Q: The target is a DUF2089 domain-containing protein from a Verrucomicrobiota bacterium, possibly just one domain: MSENASRWTDLLGEDELGFVKQFLLVSGSLKDLAGRYGVSYPTVRLRLDRLIQKIEVFERFHDRSETERKLRAFYAEGRLLDDVFKSLMNTARKEHK

The starting design is an 86-residue minibinder: SRLEAEVAPFPPAERRRVLEAALRQNRRTFREVMRILRRFRRKARGQRARELDENTGVVKEGFARRKRLIERLLREARAAEAEEAQ

Structure prediction before any mutation:
């Protein structure tokens, strides 16, 4: 399934897809979305921003390997420190050559 | 740190929950990254293998540093949460 990740939705898990659905159902109202999830506005803002960055990675680098796109998505989501990301990208690029 | 700034506006209980999720996510991300590095390592020989082992060391230490940051912030959030309950 992930080997044929030709769509941005293929990079998202079920919880992330559910979040996108709820965002659309409330017509983009973050206030209403926070109410739906029973959390604060900054919490849904953070989740939305991370999802947007993840989708932007897919669109920006869709011609790169699946491994490179995955690592860039991890970095955009704040899951990798800068030096870790640099090391992984160096490794992934050499492997792809 | 980016994580510290991102959770700063949260009430303590919410900071705790976000940080607990971040700790689980850090572990999952580490496992995914190590799976990638092991795949590369299986094919590597000589100089390439040494370079991979060095890079893997940097990655492991980086994840350990991030884990320690999350744990510190979590201790602080839990302490603040306990103080509010008094």
């Amino acid at each position: 399934m992930s080997e044929n990740a030709s769509r941005w939705t293929d990079l998202l898990g079920e919880d992330e897809l559910g979040f996108v659905k709820q965002f659309l159902l409330v017509s983009g109202s973050l206030k209403d979305l926070a109410g739906r999830y029973g959390v604060s506005y900054p919490t849904v803002r953070l989740r939305l921003d991370r999802l947007i960055q993840k989708i932007e990675v897919f669109e920006r680098f869709h011609d790169r390997s699946e491994t490179e796109r995955k690592l860039r998505a991890f970095y955009a989501e704040g899951r990798l420190l800068d030096d870790v990301f640099k090391s992984l990208m160096n490794t992934a690029r050499k492997e792809h050559k | 740190s980016r994580l510290e700034a991102e959770v700063a506006p949260f009430p303590p209980a919410e900071r705790r929950r976000v940080l607990e999720a971040a700790l689980r996510q850090n572990r999952r991300t580490f496992r995914e990254v190590m799976r990638i590095l092991r795949r590369f390592r299986r094919k590597a020989r000589g100089q390439r293998a040494r370079e991979l082992d060095e890079n893997t060391g940097v990655v492991k230490e980086g994840f350990a540093r991030r884990k320690r940051l999350i744990e510190r912030l979590l201790r602080e959030a839990r302490a603040a949460e306990a103080e509010e309950a008094q």

Where do they meet?

A: The binder's three helices cover a site that includes hydrophobic target residues such as Leu46, Phe74, Leu80, Val84 and Leu88, and charged ones such as Arg50, Lys70, Arg79 and Glu95. All structures and outcomes here are computed, not measured in an assay.

Q: Every change is to the binder. What does Arg2Glu + Phe40Met do?

A: Predicted binding is about the same, so the start remains the working design. In helix 1, Glu2 gives up the arginine's hydrogen bonds to target Gln53 and the Ala76 backbone. In helix 2, Met40 covers target Thr91, Ala92 and Glu95 as the ring did.

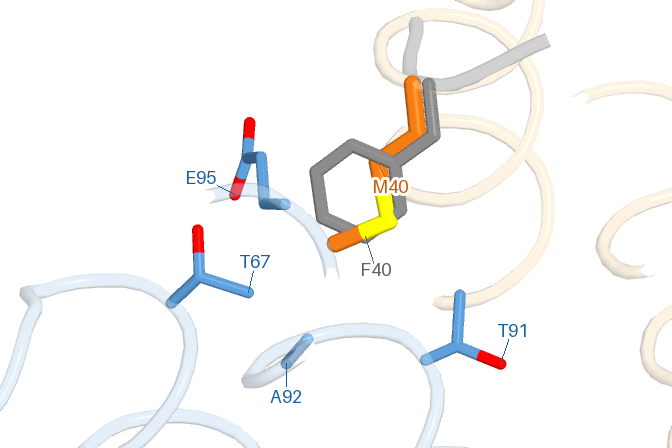
Phe40Met near target Thr91, Ala92 and Glu95, with the old side chain gray, the new one orange and target residues blue. Only one of the repeated predictions is pictured each time, with dashes for its possible hydrogen bonds; only those that persist from model to model count as bonds in the text.

Q: What about Glu14Asp, in helix 2?

A: It is predicted to strengthen binding and joins the working design. Glu14 hydrogen-bonded to target Ser40, its backbone and Thr43; the shorter Asp14 keeps only a bond to Ser40. Losing bonds does not explain a gain, though a shorter side chain may be easier to accommodate.

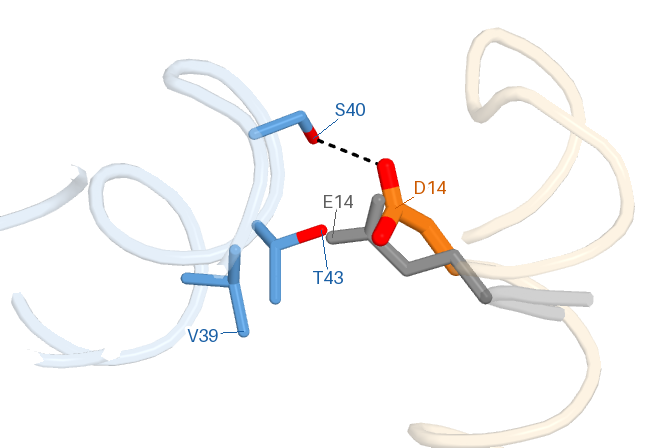
Glu14Asp with target Val39, Ser40 and Thr43.

Q: And Arg2Ile + Glu32Tyr?

A: The predicted effect is negative. Ile2 makes no lasting contact, while Tyr32 in helix 2 still lies against target Phe74 but cannot form glutamate's salt bridge with target Lys70. Since losing Arg2 was tolerated earlier, the bridge is the likelier cost, though neither change is isolated.

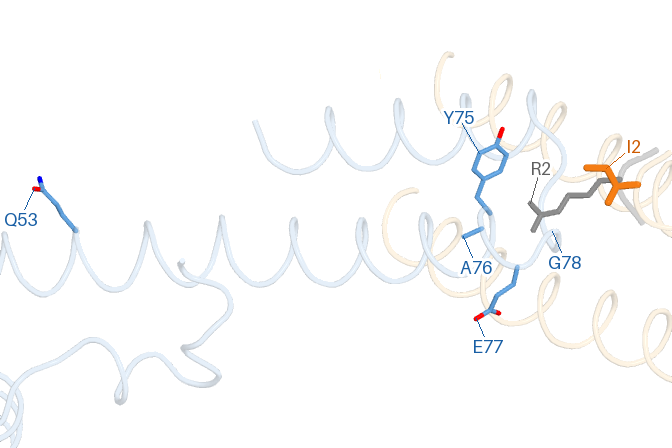
Arg2Ile with target Gln53, Ala76 and Gly78.

Q: How does Phe63Met + Arg66Leu fare, in helix 3?

A: This variant is less likely to bind, by the model. Phe63 rested on target Leu80, which Met63 only grazes. Leu66 stays against target Arg79 and Leu81 but has no side-chain donor for the hydrogen bond to the Gly78 backbone. Either loss could matter.

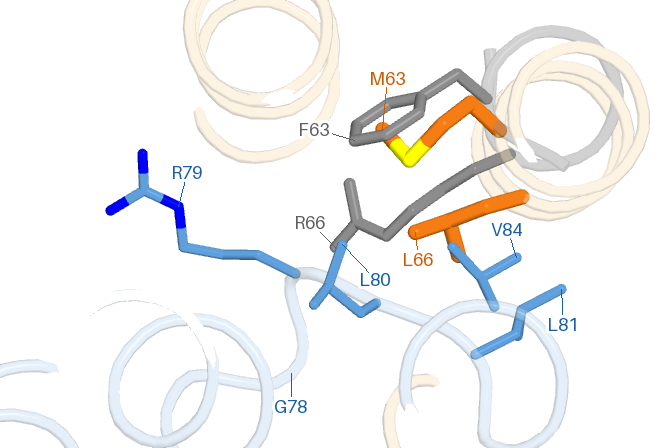
Arg66Leu + Phe63Met with target Gly78, Arg79, Leu80 and Leu81.

Q: What happens with Arg2Glu + Phe40Ala?

A: It is predicted to weaken binding greatly. Arg2's bonds vanish, Ala40 hardly reaches target Glu95, and the binder shifts, pulling its Arg66 off target Arg79 and Leu81. Glu2 was tolerated alongside methionine, so this design may be unable to spare both contact points at once.

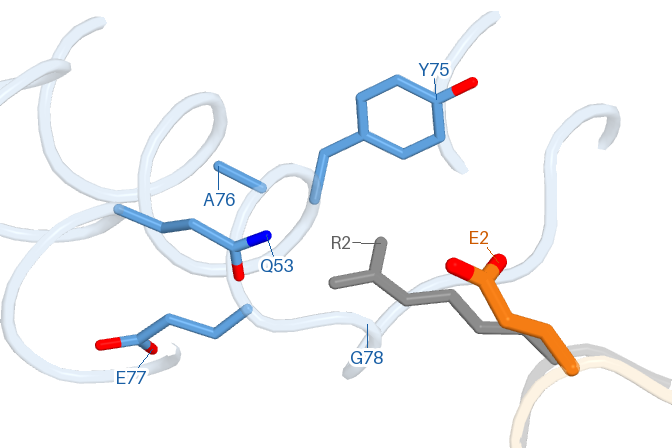
Arg2Glu with target Gln53, Ala76 and Gly78.

Q: And Thr29Met + Gly62Leu?

A: The predicted effect is strongly negative, and no reliable placement emerges. Thr29 in helix 2 touched target Phe74 and hydrogen-bonded to Arg79, while Gly62 in helix 3 skimmed target Leu81 and Val84. Both replacements are larger, so crowding is plausible.

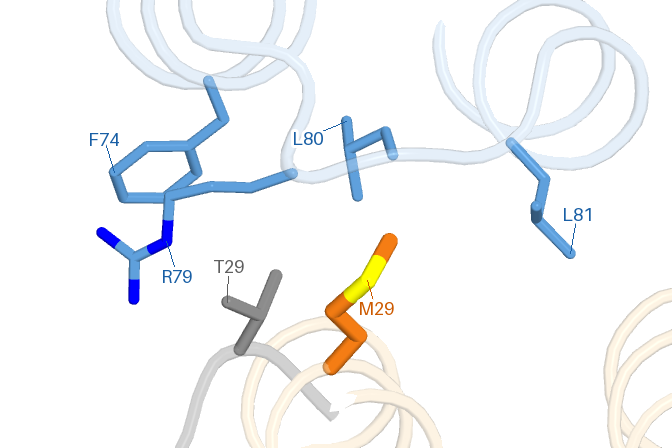
Thr29Met with target Phe74, Arg79, Leu80 and Leu81.

Q: What of Asp14Ser + Asn26Pro?

A: By the model, it is far less likely to bind, with no dependable pose. Asp14 bonded to target Ser40, and Asn26 only brushed target Arg79. Proline lacks a backbone hydrogen-bond donor and may distort helix 2, but its effect cannot be separated from the serine's.

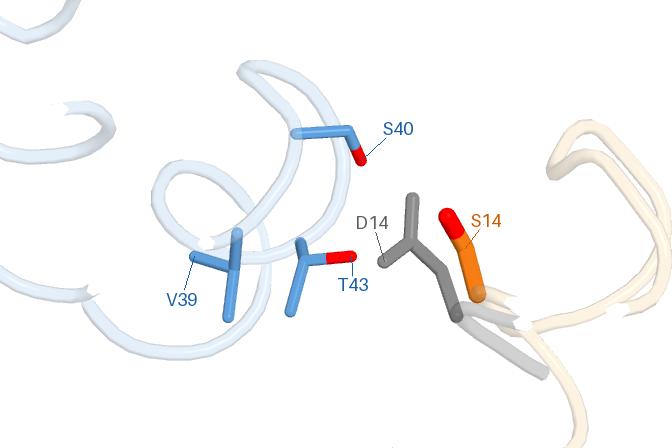
Asp14Ser, laid onto the earlier pose, with target Val39, Ser40 and Thr43.

Q: What does Arg28Phe do?

A: The predicted effect is neutral, and it is not kept. Arg28 in helix 2 had no regular partner on the target, and the ring merely grazes target Arg79, probably burying little surface.

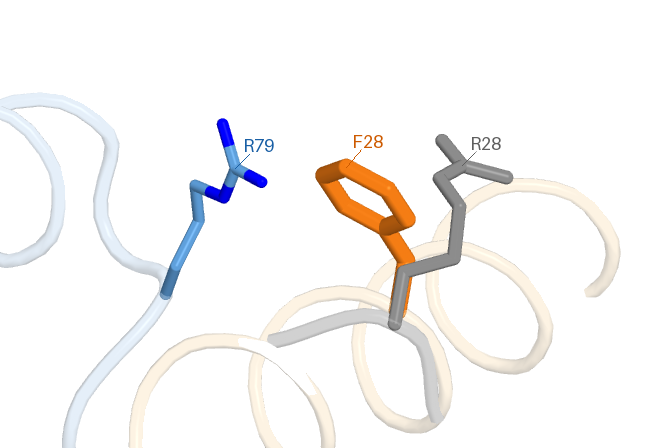
Arg28Phe with target Arg79.

Q: And Ile36Arg + Phe63Asn?

A: The pair is predicted to weaken binding sharply, leaving the placement uncertain. Ile36 in helix 2 lay against target Thr67, and Phe63 against target Leu80. Making both polar probably undermines hydrophobic packing, and the arginine may also be repelled by target Lys70.

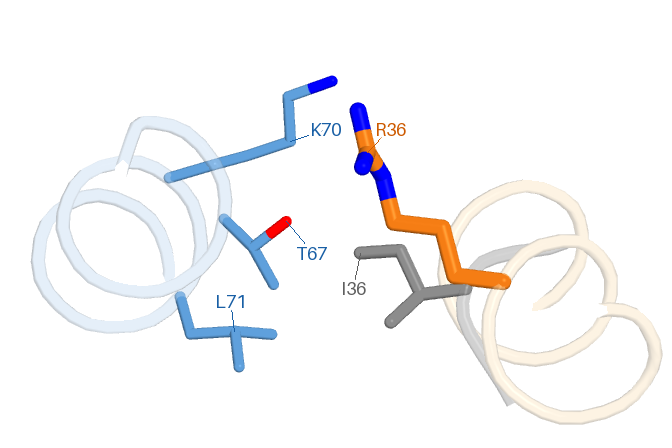
Ile36Arg, laid onto the earlier pose, with target Thr67, Lys70 and Leu71.

Q: How about Phe10His + Gly62Leu?

A: This variant is much less likely to bind, by the model, and has no trustworthy pose. Phe10, in a loop, covered target Pro42, Thr43 and Leu46, which may suit polar histidine less. Both variants with Leu62 lose their pose, suggesting little room beside target Leu81 and Val84, though it never appears alone.

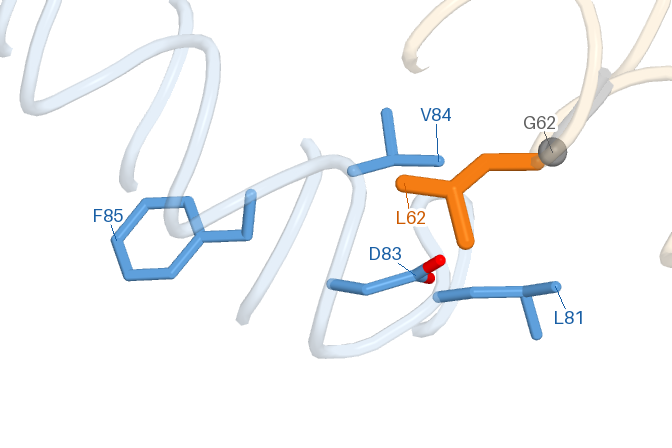
Gly62Leu, laid onto the earlier pose, with target Leu81, Asp83 and Val84.

Q: What comes of Arg2Tyr + Asn55Tyr?

A: Binding is predicted to weaken, and the binder sits differently. Tyr2 leaves the arginine's partners for target Arg45 and Asp49. In helix 3, Asn55's hydrogen bond to target Thr91 gives way to tyrosine packing against target Arg60 and Phe61. These new contacts apparently do not repay the original fit.

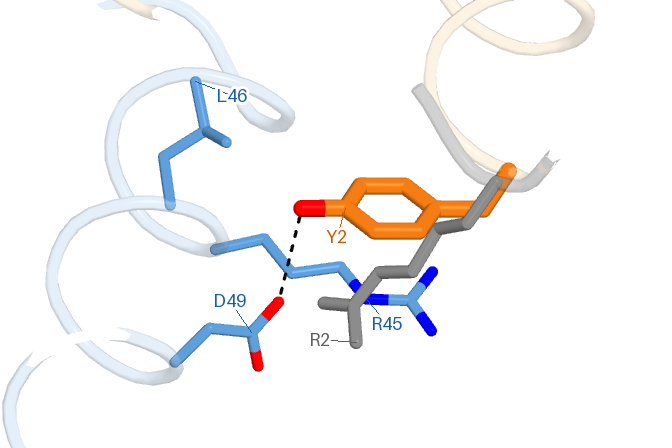
Arg2Tyr with target Arg45, Leu46 and Asp49, the old binder laid onto the new pose.

Q: And Ala21Tyr + Ala22Glu, in helix 2?

A: The predicted effect is strongly positive, and both enter the working design. Neither alanine made steady contact. Now Tyr21 lies against target Arg47, and Glu22 forms salt bridges with target Arg50 and Arg79. An aromatic face and an acid both suit an arginine-rich patch, though their shares are unknown. Binder Arg28 also gains a bridge to target Asp15.

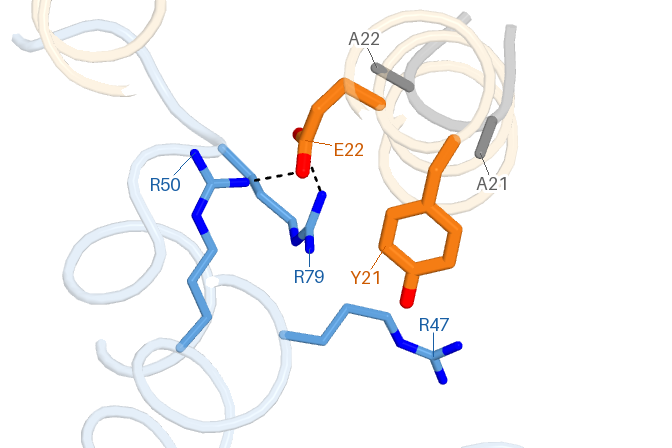
Ala22Glu + Ala21Tyr with target Arg47, Arg50 and Arg79.

Q: What about Glu6Arg + Glu51Arg?

A: This variant is more likely to bind, by the model, and becomes the working design. Position 6 in helix 1 trades a salt bridge with target Arg50 for one with Asp49 and packs against Leu46. Binder Tyr21 also spreads onto target Thr43 and Leu46. In helix 3, position 51 swaps its bridge to target Lys94 for a like-charge approach, so Arg6 seems the likelier contributor, although it is not isolated.

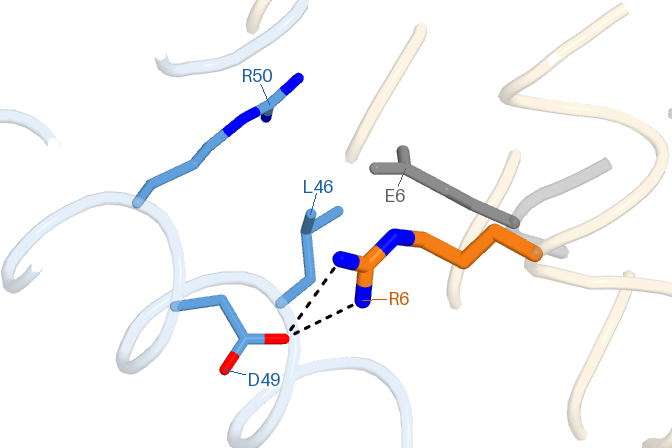
Glu6Arg with target Leu46, Asp49 and Arg50.

Q: What does Tyr21Phe do?

A: It is predicted to weaken binding. The ring still touches target Thr43, Leu46 and Arg47, but binder Gln25 loses its hydrogen bond to target Arg79. The hydroxyl seems to help in this polar setting, though the contacts show no direct bond from it.

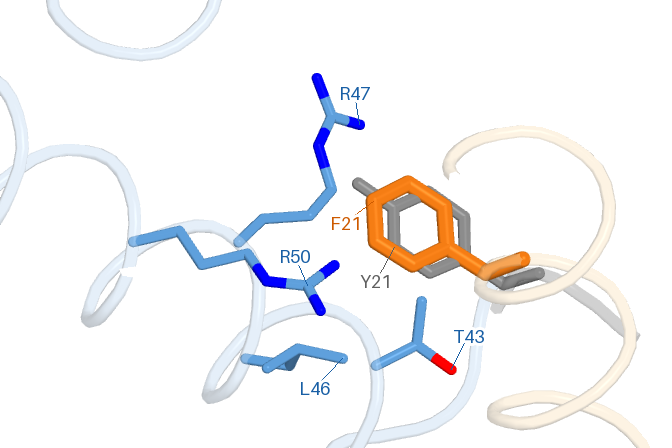
Tyr21Phe with target Thr43, Leu46, Arg47 and Arg50.

Q: And Val18Tyr, also in helix 2?

A: The predicted effect is negative. Val18 sat against target Pro42 and Thr43; tyrosine leaves Pro42, reaches Leu46 and Arg47, and hydrogen-bonds to Arg50. Meanwhile binder Arg6 loses target Asp49, and binder Asp14 and Arg17 lose target Pro42 and Ser40. The ring seems to displace its neighbours.

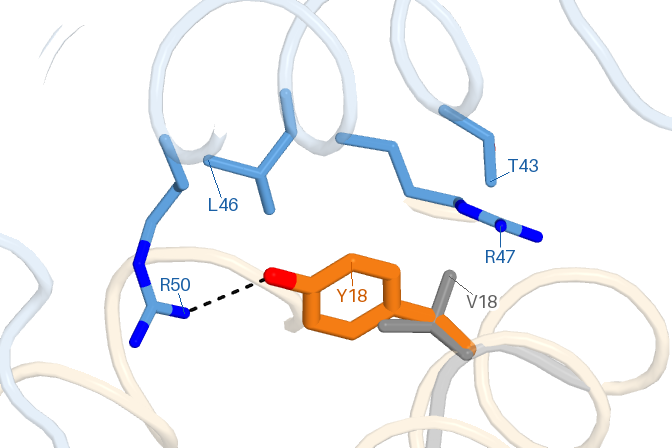
Val18Tyr with target Thr43, Leu46, Arg47 and Arg50, the old binder laid onto the new pose.

Q: How does Val18His compare with the working design?

A: It is far less likely to bind, by the model. The same neighbouring contacts disappear, and histidine only brushes target Thr43, Leu46, Arg47 and Arg50. It may cause tyrosine's disruption without the compensating packing.

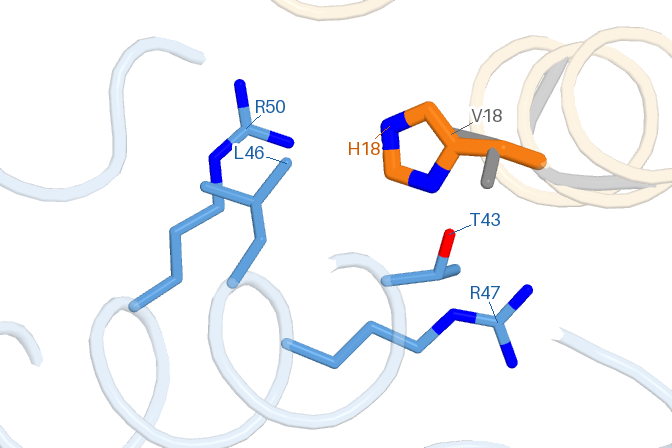
Val18His with target Thr43, Leu46, Arg47 and Arg50, the old binder laid onto the new pose.

Q: What about Phe40Ala alone?

A: Predicted binding hardly changes, and Phe40 stays. Alanine barely reaches target Thr91 and Glu95, while binder Leu52 and Asn55 pick up packing on target Thr91 and Ser87. The large earlier loss therefore may have required Glu2 as well, or the contacts added since may cushion it.

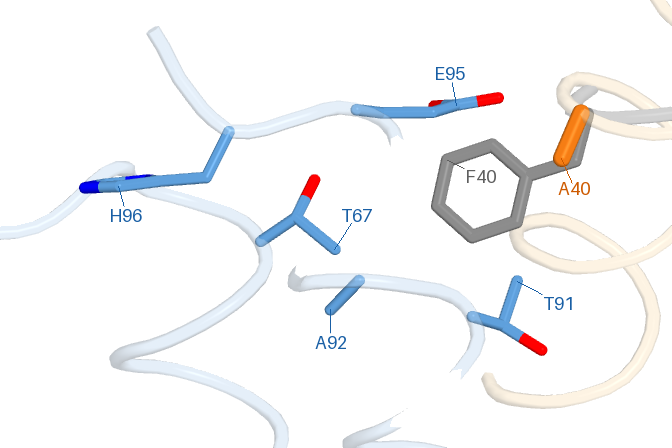
Phe40Ala with target Thr91, Ala92 and Glu95.

Q: And Leu37Glu, in helix 2?

A: The predicted effect is neutral, so the working design stands. Glutamate touches target Leu88 as leucine did, perhaps through its nonpolar stem, with the charge pointing toward water.

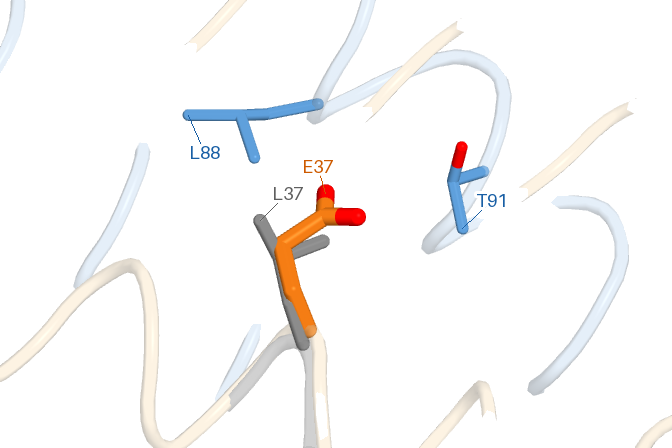
Leu37Glu with target Leu88 and Thr91.

Q: What happens with Asp14Glu?

A: Binding is predicted to weaken. Asp14 now rests against target Pro42, whereas glutamate reaches Val39 and hydrogen-bonds to Ser40 and Thr43. However, binder Arg6 loses target Asp49, and binder Val18 loses target Pro42. Both comparisons favor aspartate, suggesting that the overall fit outweighs extra local bonds.

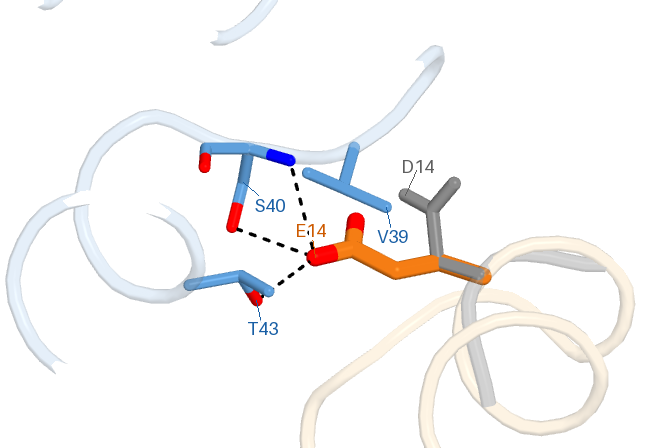
Asp14Glu with target Val39, Ser40 and Thr43, the old binder laid onto the new pose.

Q: Which design is best overall?

A: The one carrying Glu6Arg + Glu14Asp + Ala21Tyr + Ala22Glu + Glu51Arg. It is far more likely to bind than the start, by the model, and its interface is predicted with confidence.

Its sequence is: SRLEARVAPFPPADRRRVLEYELRQNRRTFREVMRILRRFRRKARGQRARRLDENTGVVKEGFARRKRLIERLLREARAAEAEEAQ

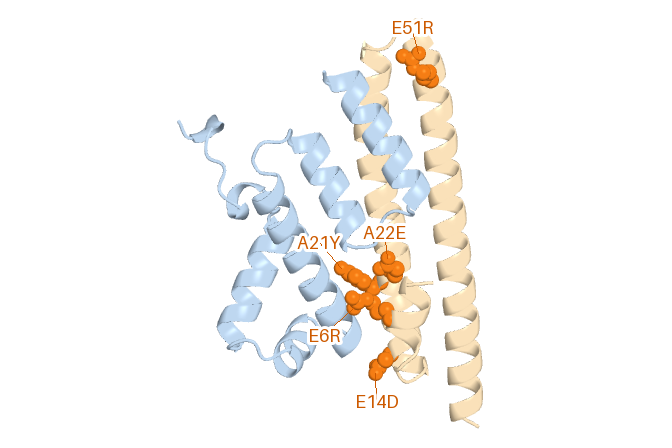
The final complex, with the target pale blue, the binder pale orange and side chains that differ from the start as orange spheres.

Q: What does this target want from a binder?

A: The predictions favor close coverage of target residues 40 to 50: a short acid at binder position 14, compact valine at 18, and tyrosine at 21 across target Thr43, Leu46 and Arg47. They also favor complementary charges, with binder Glu22 facing target Arg50 and binder Arg6 facing target Asp49, although each arrived in a pair.

On the weaker evidence of paired changes, they favor keeping binder Phe10, Ile36 and Phe63 for packing, Glu32 for target Lys70, and Thr29, Asn55 and Arg66 for hydrogen bonds. Binder positions 28, 37 and 40 look more tolerant, though 40 depends on context.

The predictions argue against rings at binder position 18, lengthening 14 and removing the hydroxyl at 21, and less certainly against bulk at 62 or proline within helix 2. Extra contacts from one side chain are not favored when they cost its neighbours theirs.